User: An aspartate sits in a loop beside phenylalanines and leucines on my target, the type III secretion chaperone SycN from Pseudoalteromonas. How does my nanobody meet this site?

Target: MTDWLESSLDGFLAKLGLPMQPWQSSPHLSLQFDGDITCEISVLDSQLMVSFLTPIVLSSQTQVLAYLTKMNPIHFQKGQFFRYHWYQNQAIVQLNLAHEEVTEIALEQAFTALLNESQTIKAL

Starting nanobody: EVQLVESGGGQVETGGSLRLSCQASGSISDFLLVAWFRQRPGKEREFVATIWTESDSTTYGSSVKGRFTISRDNAKSTVYLQMNSLKPEDTAVYYCYALRLSGGSWGQGTQVTVSS

Backbone model:
Amino acid sequence: MTDWLESSLDGFLAKLGLPMQPWQSSPHLSLQFDGDITCEISVLDSQLMVSFLTPIVLSSQTQVLAYLTKMNPIHFQKGQFFRYHWYQNQAIVQLNLAHEEVTEIALEQAFTALLNESQTIKAL
Amino acid sequence: EVQLVESGGGQVETGGSLRLSCQASGSISDFLLVAWFRQRPGKEREFVATIWTESDSTTYGSSVKGRFTISRDNAKSTVYLQMNSLKPEDTAVYYCYALRLSGGSWGQGTQVTVSS
């Protein structure tokens, strides 16, 4: 884990009003937004994985599952390769960033892309 | 509770321009981001544009990039969507969305109709 990666992550967390994370010993962070959306950030060996987990109400699950099946395993849109999963009544959308690509602005862009896709899924 | 009020919708001819406004009851700087979405007739709601309130970083949907511009005026607690070179395909109800850590808020929407 490099100093600039930790600095970029902690700079981004500060924008969210969150404290610094001990990324070396705890390379995973889970944040709840918008009441029920969860953002998970995981620092892996060579990449950062950012995921949004969105609970889907029962009446929408068939439509959302059809959408995720159409998009899986990887779908390119908005300049990003989104990965899509389903787990325990949640739609999951993920982006990966190489460690050297991580900046505060890149994190804002990834968060925005994931939020917008998750809001699209909620509207189905 | 934060209220969002969209305005500036209406009818315009192909090639025309409109500017949508989204006025928040509180300060725009209290949000992490503000976005515009739209729902075209018979279609699902889709992303249009986003602005991050601290960095002014913006992102656009591919169908509007180069034609639409999102911006803000903190003094007026307002986010704008400048829509240029409008096409009939841009006919939709446009919704403002603003996100805080405590939750997101949606406006009621404003209709944009682009005639041939």

Expert: Every structure and every effect on binding described here comes from computation, not from measurement. Numbering is sequential along each chain, with no antibody scheme.

That aspartate, target D34, hydrogen-bonds to binder Y97 and the backbone of G104, both in CDR3. All three CDRs reach a hydrophobic patch formed by target F12, L16, F33, F111 and L115, while the framework rests against target N116, Q119 and L124.

User: What does L99→F in CDR3 do in the first round?

Expert: The modelled interaction gets stronger. Leucine lay against target D34 and F111, whereas phenylalanine meets F33, F111 and L115, although binder L33 loses target F111. The ring probably fills this hydrophobic patch better. This variant becomes the working design, on which the next swap is made and judged.

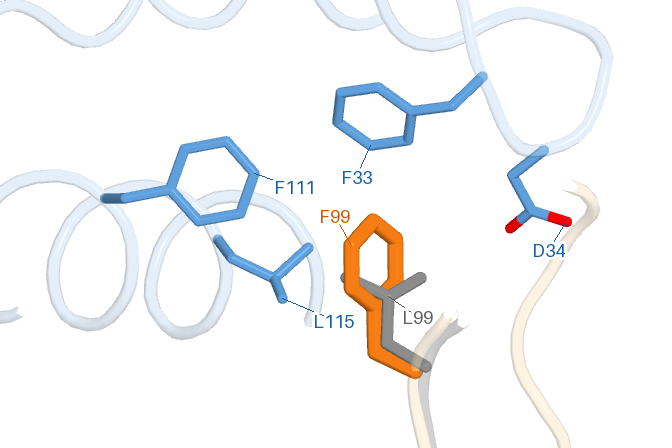
L99→F, with the old side chain gray, the new one orange, and target F33, D34, F111 and L115 blue. Throughout, dashed lines are the polar contacts of just the one model drawn; some don't hold up in repeat predictions, and the text doesn't count them.

User: And G104→S, also in CDR3?

Expert: It strengthens the modelled interaction and is carried forward. Glycine only grazed target D34 in the working design; serine hydrogen-bonds to it through both backbone and side chain. A hydroxyl suits a carboxylate, which may explain the gain. Elsewhere, binder R45 gains target A123, while binder W52 loses target F12 and L16.

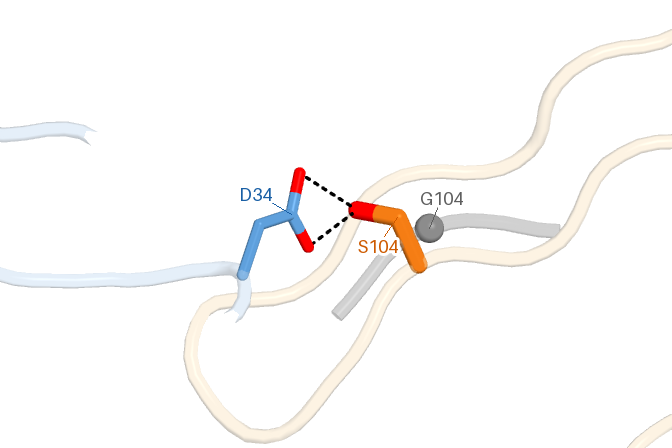
G104→S beside target D34.

User: What about T50→P in CDR2?

Expert: The modelled interaction gets much weaker, so threonine stays. Proline still touches target T112 but loses the hydrogen bond to N116, and binder L33 leaves target L115. Lacking a backbone NH, proline may also distort the local fold.

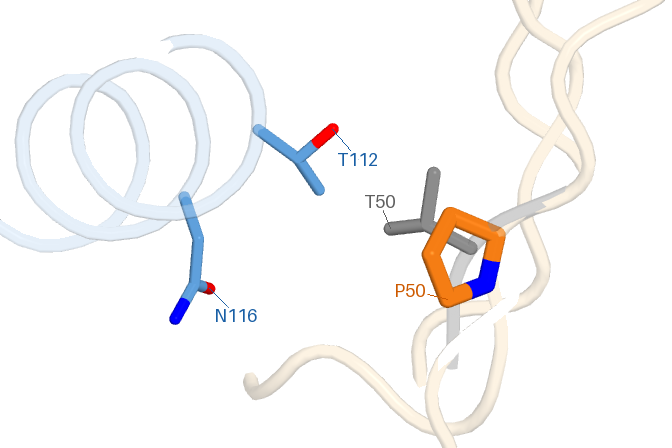
T50→P with target T112 and N116.

User: How does L32→A in CDR1 fare?

Expert: The modelled interaction is stronger, and alanine joins the working design. Leucine pressed on target L16, while alanine only brushes K15 and L16. However, binder W52 regains target F12 and L16, and binder Y97 gains target L115. Trimming one side chain may let others settle closer.

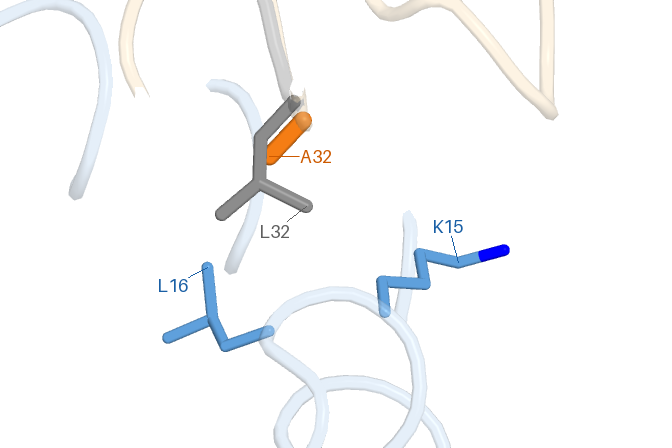
L32→A near target K15 and L16.

User: What happens with L101→M in CDR3?

Expert: The modelled interaction is about the same, so leucine remains. Methionine keeps the contacts with target L16 and F33 but drops L18. Either hydrophobic chain seems adequate.

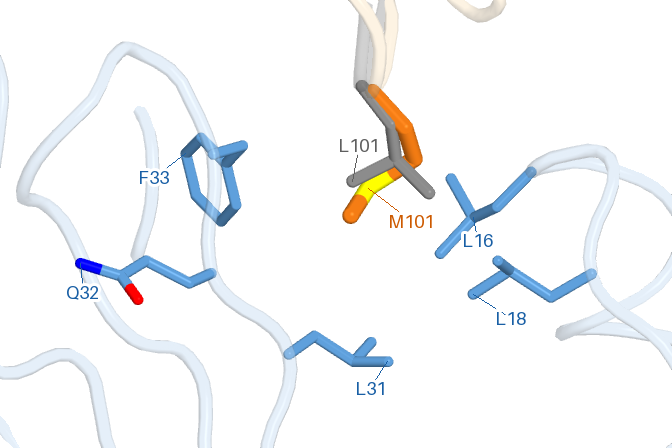
L101→M with target L16, L18, L31, Q32 and F33.

User: And W52→F in CDR2?

Expert: This swap greatly weakens the modelled interaction and is dropped. Tryptophan spans target F12, L16, E108 and F111 and hydrogen-bonds to T112. Phenylalanine keeps only F12 and E108. New contacts elsewhere apparently cannot replace the larger ring and its NH donor.

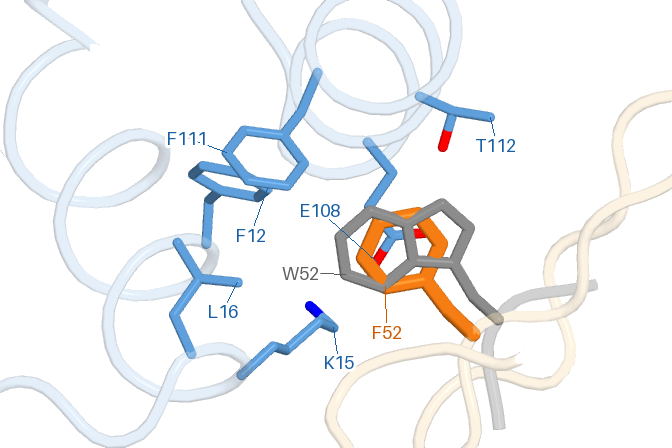
W52→F among target F12, K15, L16, E108, F111 and T112.

User: What does L33→F in the binder's CDR1 do?

Expert: The modelled interaction gets weaker, so leucine stays. The ring keeps target L115 and adds F111, but binder F37 loses target Q119, and binder R45 loses target A123 and its backbone hydrogen bond to T120. Extra bulk may push the framework out of place.

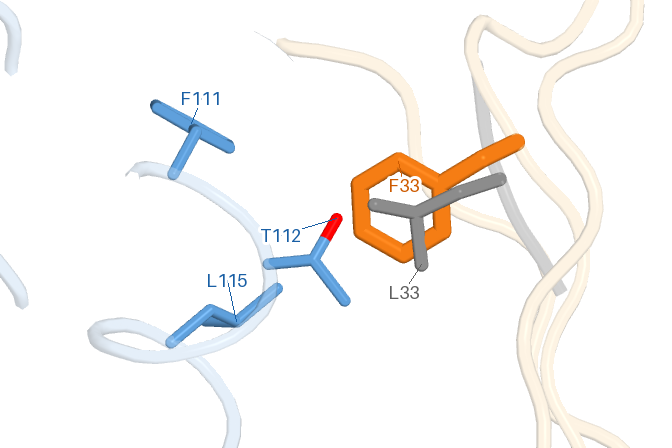
Binder L33→F with target F111, T112 and L115.

User: How about S57→T in CDR2?

Expert: The modelled interaction hardly changes, and serine is retained. Serine skims target I105 and E108; threonine hydrogen-bonds to E108, and binder Y97 bonds to target D34. Such bonds may do little more than replace bonds to water.

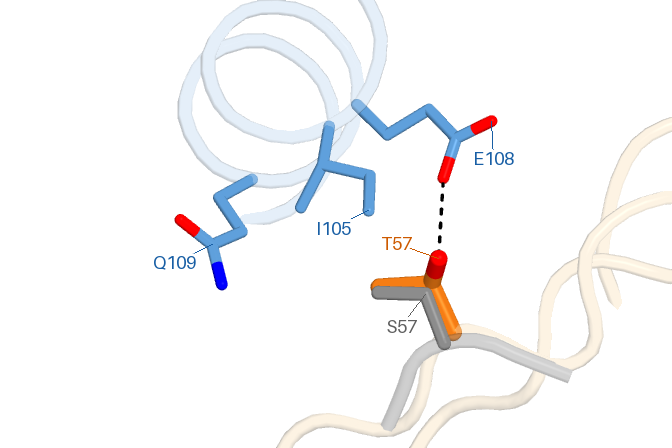
S57→T near target I105, E108 and Q109.

User: What if this round makes the swap F99→L?

Expert: The modelled interaction becomes much weaker, so phenylalanine stays. Leucine touches target F33 and F111 but misses L115. Binder R45 also loses target T120 and A123, and binder Y97 its packing against target Q119, suggesting that the ring helps seat the wider interface.

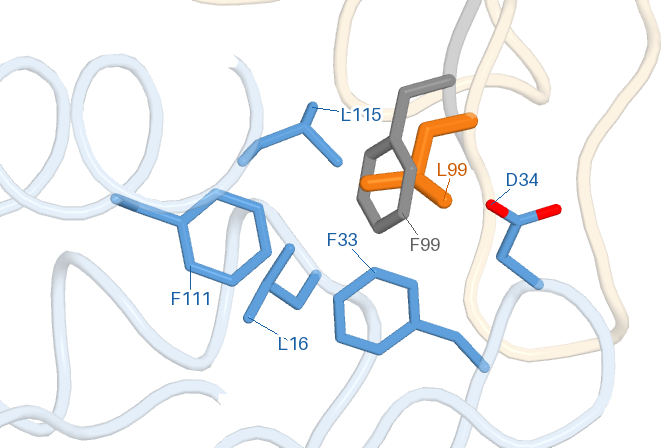
F99→L with target L16, F33, D34, F111 and L115.

User: And T53→I in CDR2?

Expert: It leaves the modelled interaction essentially unchanged and is not adopted. Neither residue makes a lasting contact with the target, which probably explains the indifference.

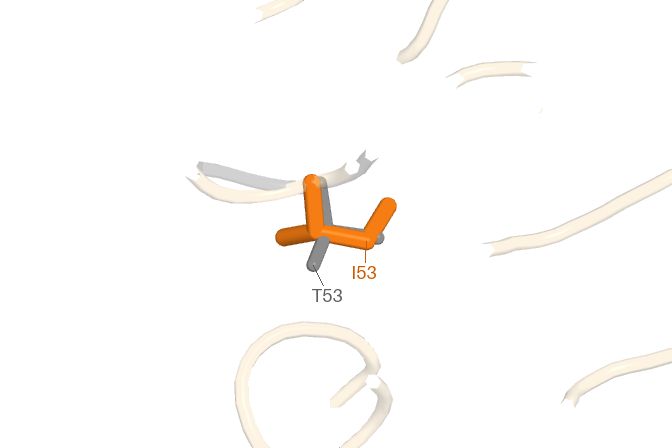
T53→I, with no target residue close enough to draw.

User: What about S55→N in the same loop?

Expert: The modelled interaction stays about level, so serine remains. Both side chains hydrogen-bond to target E108. With asparagine, binder E54 also lies near that like-charged glutamate, at no evident net cost.

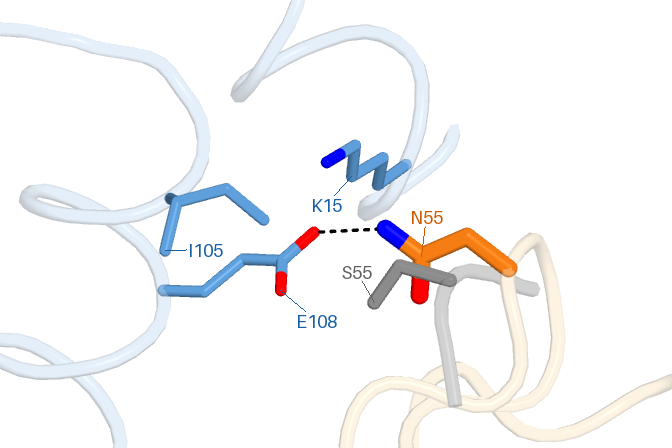
S55→N near target K15, I105 and E108.

User: How does F99→D fare?

Expert: The modelled interaction is far weaker, and the swap is discarded. No reliable binding arrangement emerges, so there are no new contacts to read. Burying a charge where the ring met target F33, F111 and L115 is probably costly.

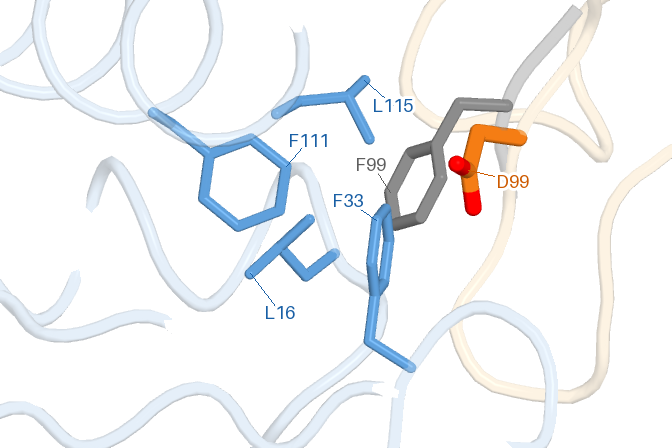
F99→D with target L16, F33, F111 and L115.

User: And F99→S?

Expert: It weakens the modelled interaction sharply and is set aside. Serine trades the ring's hydrophobic contacts for a hydrogen bond to target D34. Binder Y97 and the R100 backbone also bond to that aspartate, while binder F37 and R45 lose contacts. Polar bonds apparently cannot make up for the lost packing.

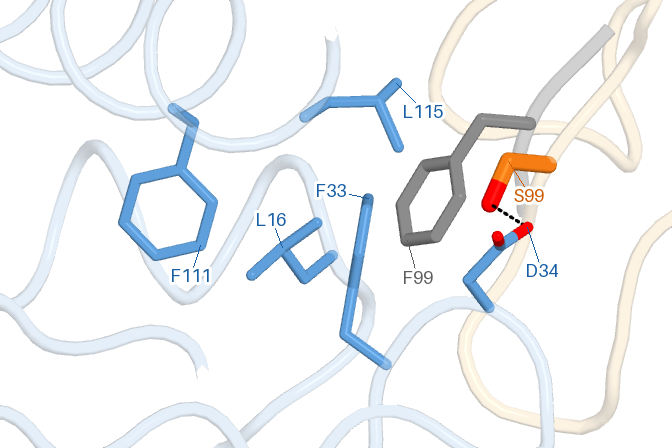
F99→S with target L16, F33, D34, F111 and L115.

User: What does F99→E do?

Expert: The modelled interaction gets much weaker, leaving the working design as it is. The nanobody cannot be placed with confidence. Glutamate reaches farther than aspartate but would presumably still bring a charge into the ring's hydrophobic surroundings.

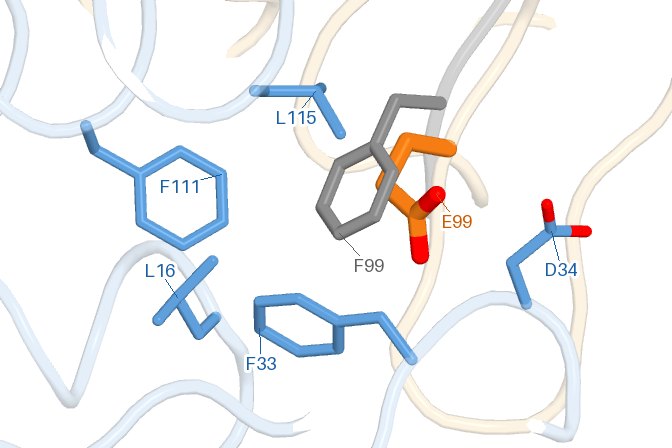
F99→E near target L16, F33, F111 and L115.

User: What about T50→I in CDR2?

Expert: A weaker modelled interaction results, so threonine is kept. Both residues touch target T112. Binder L33 gains target F111, but binder R45 and Y97 lose their packing against target A123 and Q119, respectively. Threonine's bond to target N116 is absent from the current working design, so size may matter more than the hydroxyl.

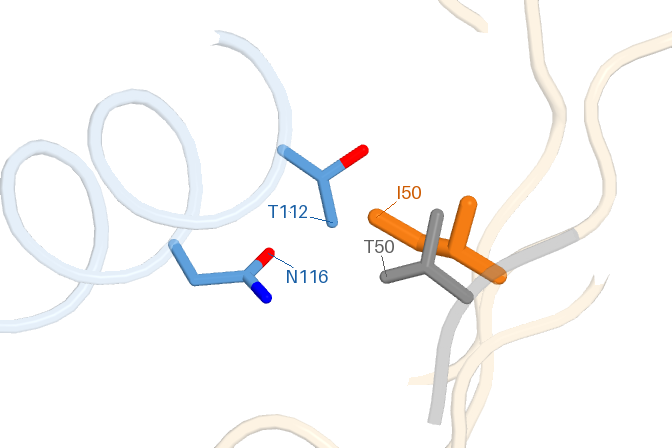
T50→I beside target T112 and N116.

User: And S104→N in CDR3?

Expert: The modelled interaction weakens, and serine stays. The backbone and side-chain hydrogen bonds to target D34 disappear, leaving asparagine in glancing contact with D34 and Q119. The longer amide probably cannot match serine's geometry.

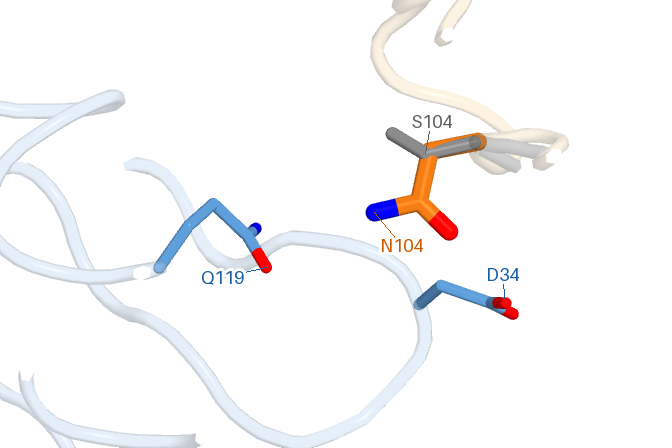
S104→N with target D34 and Q119.

User: What happens with F99→R?

Expert: The modelled interaction is much weaker, so the swap is rejected. The prediction offers no dependable placement. Although target D34 is nearby, positive charge seems no better than negative at replacing the ring against target F33, F111 and L115.

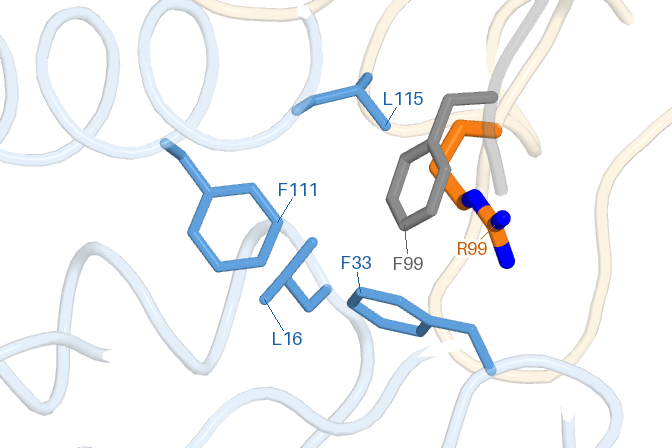
F99→R with target L16, F33, F111 and L115.

User: How about T50→R?

Expert: It makes the modelled interaction far weaker and is not kept. No trustworthy complex is predicted. A long, charged chain may simply not fit where threonine rests against target T112.

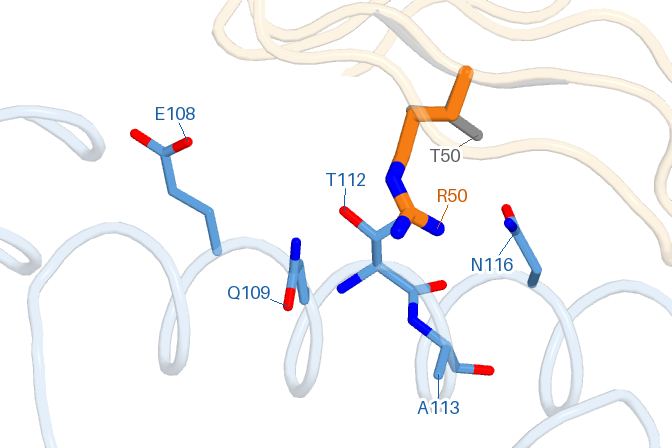
T50→R laid onto the earlier design's pose, with target E108, Q109, T112, A113 and N116.

User: And F99→I?

Expert: The modelled interaction weakens greatly, so phenylalanine remains. Isoleucine reaches target F33 and L115 but not F111. Despite some gains elsewhere, binder F37 loses target N116, and binder R45 loses target T120 and A123. Hydrophobicity without the ring's breadth appears insufficient.

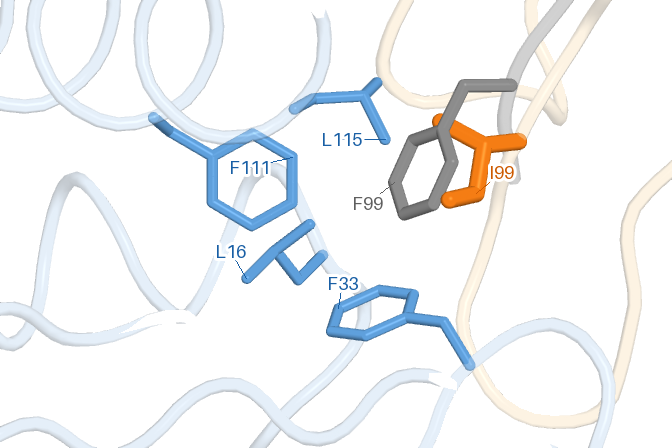
F99→I among target L16, F33, F111 and L115.

User: Which design is best overall?

Expert: The one carrying L99→F, G104→S and L32→A. Its modelled interaction is much stronger than the starting design's, and its interface is predicted with confidence.

Final nanobody: EVQLVESGGGQVETGGSLRLSCQASGSISDFALVAWFRQRPGKEREFVATIWTESDSTTYGSSVKGRFTISRDNAKSTVYLQMNSLKPEDTAVYYCYAFRLSGSSWGQGTQVTVSS

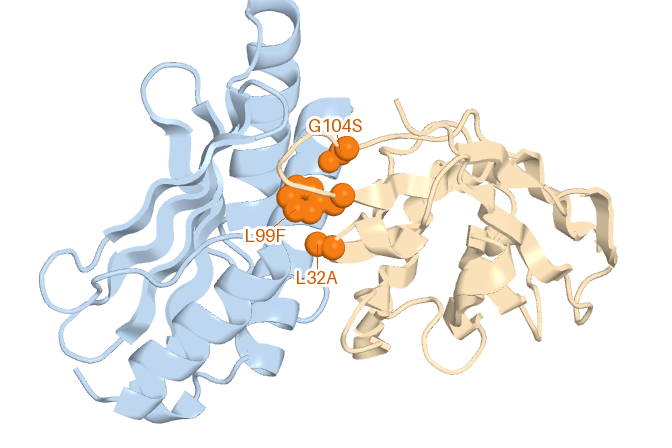
The whole final complex, with the target pale blue, the binder pale orange, and side chains that differ from the start as orange spheres.

User: So what does this target want from a binder?

Expert: The predictions favor aromatic anchors: binder F99 across target F33, F111 and L115, and binder W52 across target F12, L16, E108 and F111, with a hydrogen bond to T112. Around these, they favor compact binder residues: serine at 104 to bond with target D34, threonine at 50 against target T112, and alanine at 32. Binder position 101 accepts leucine or methionine, and the swaps tried at 53, 55 and 57 make little difference.

On the binder, they disfavor charged, small or aliphatic residues at 99, phenylalanine at 33 or 52, proline or larger chains at 50, and asparagine at 104. They also tend to favor keeping binder F37, R45 and Y97 seated along the target helix from N116 to A123, since a new local contact often fails to help when that broader fit is lost.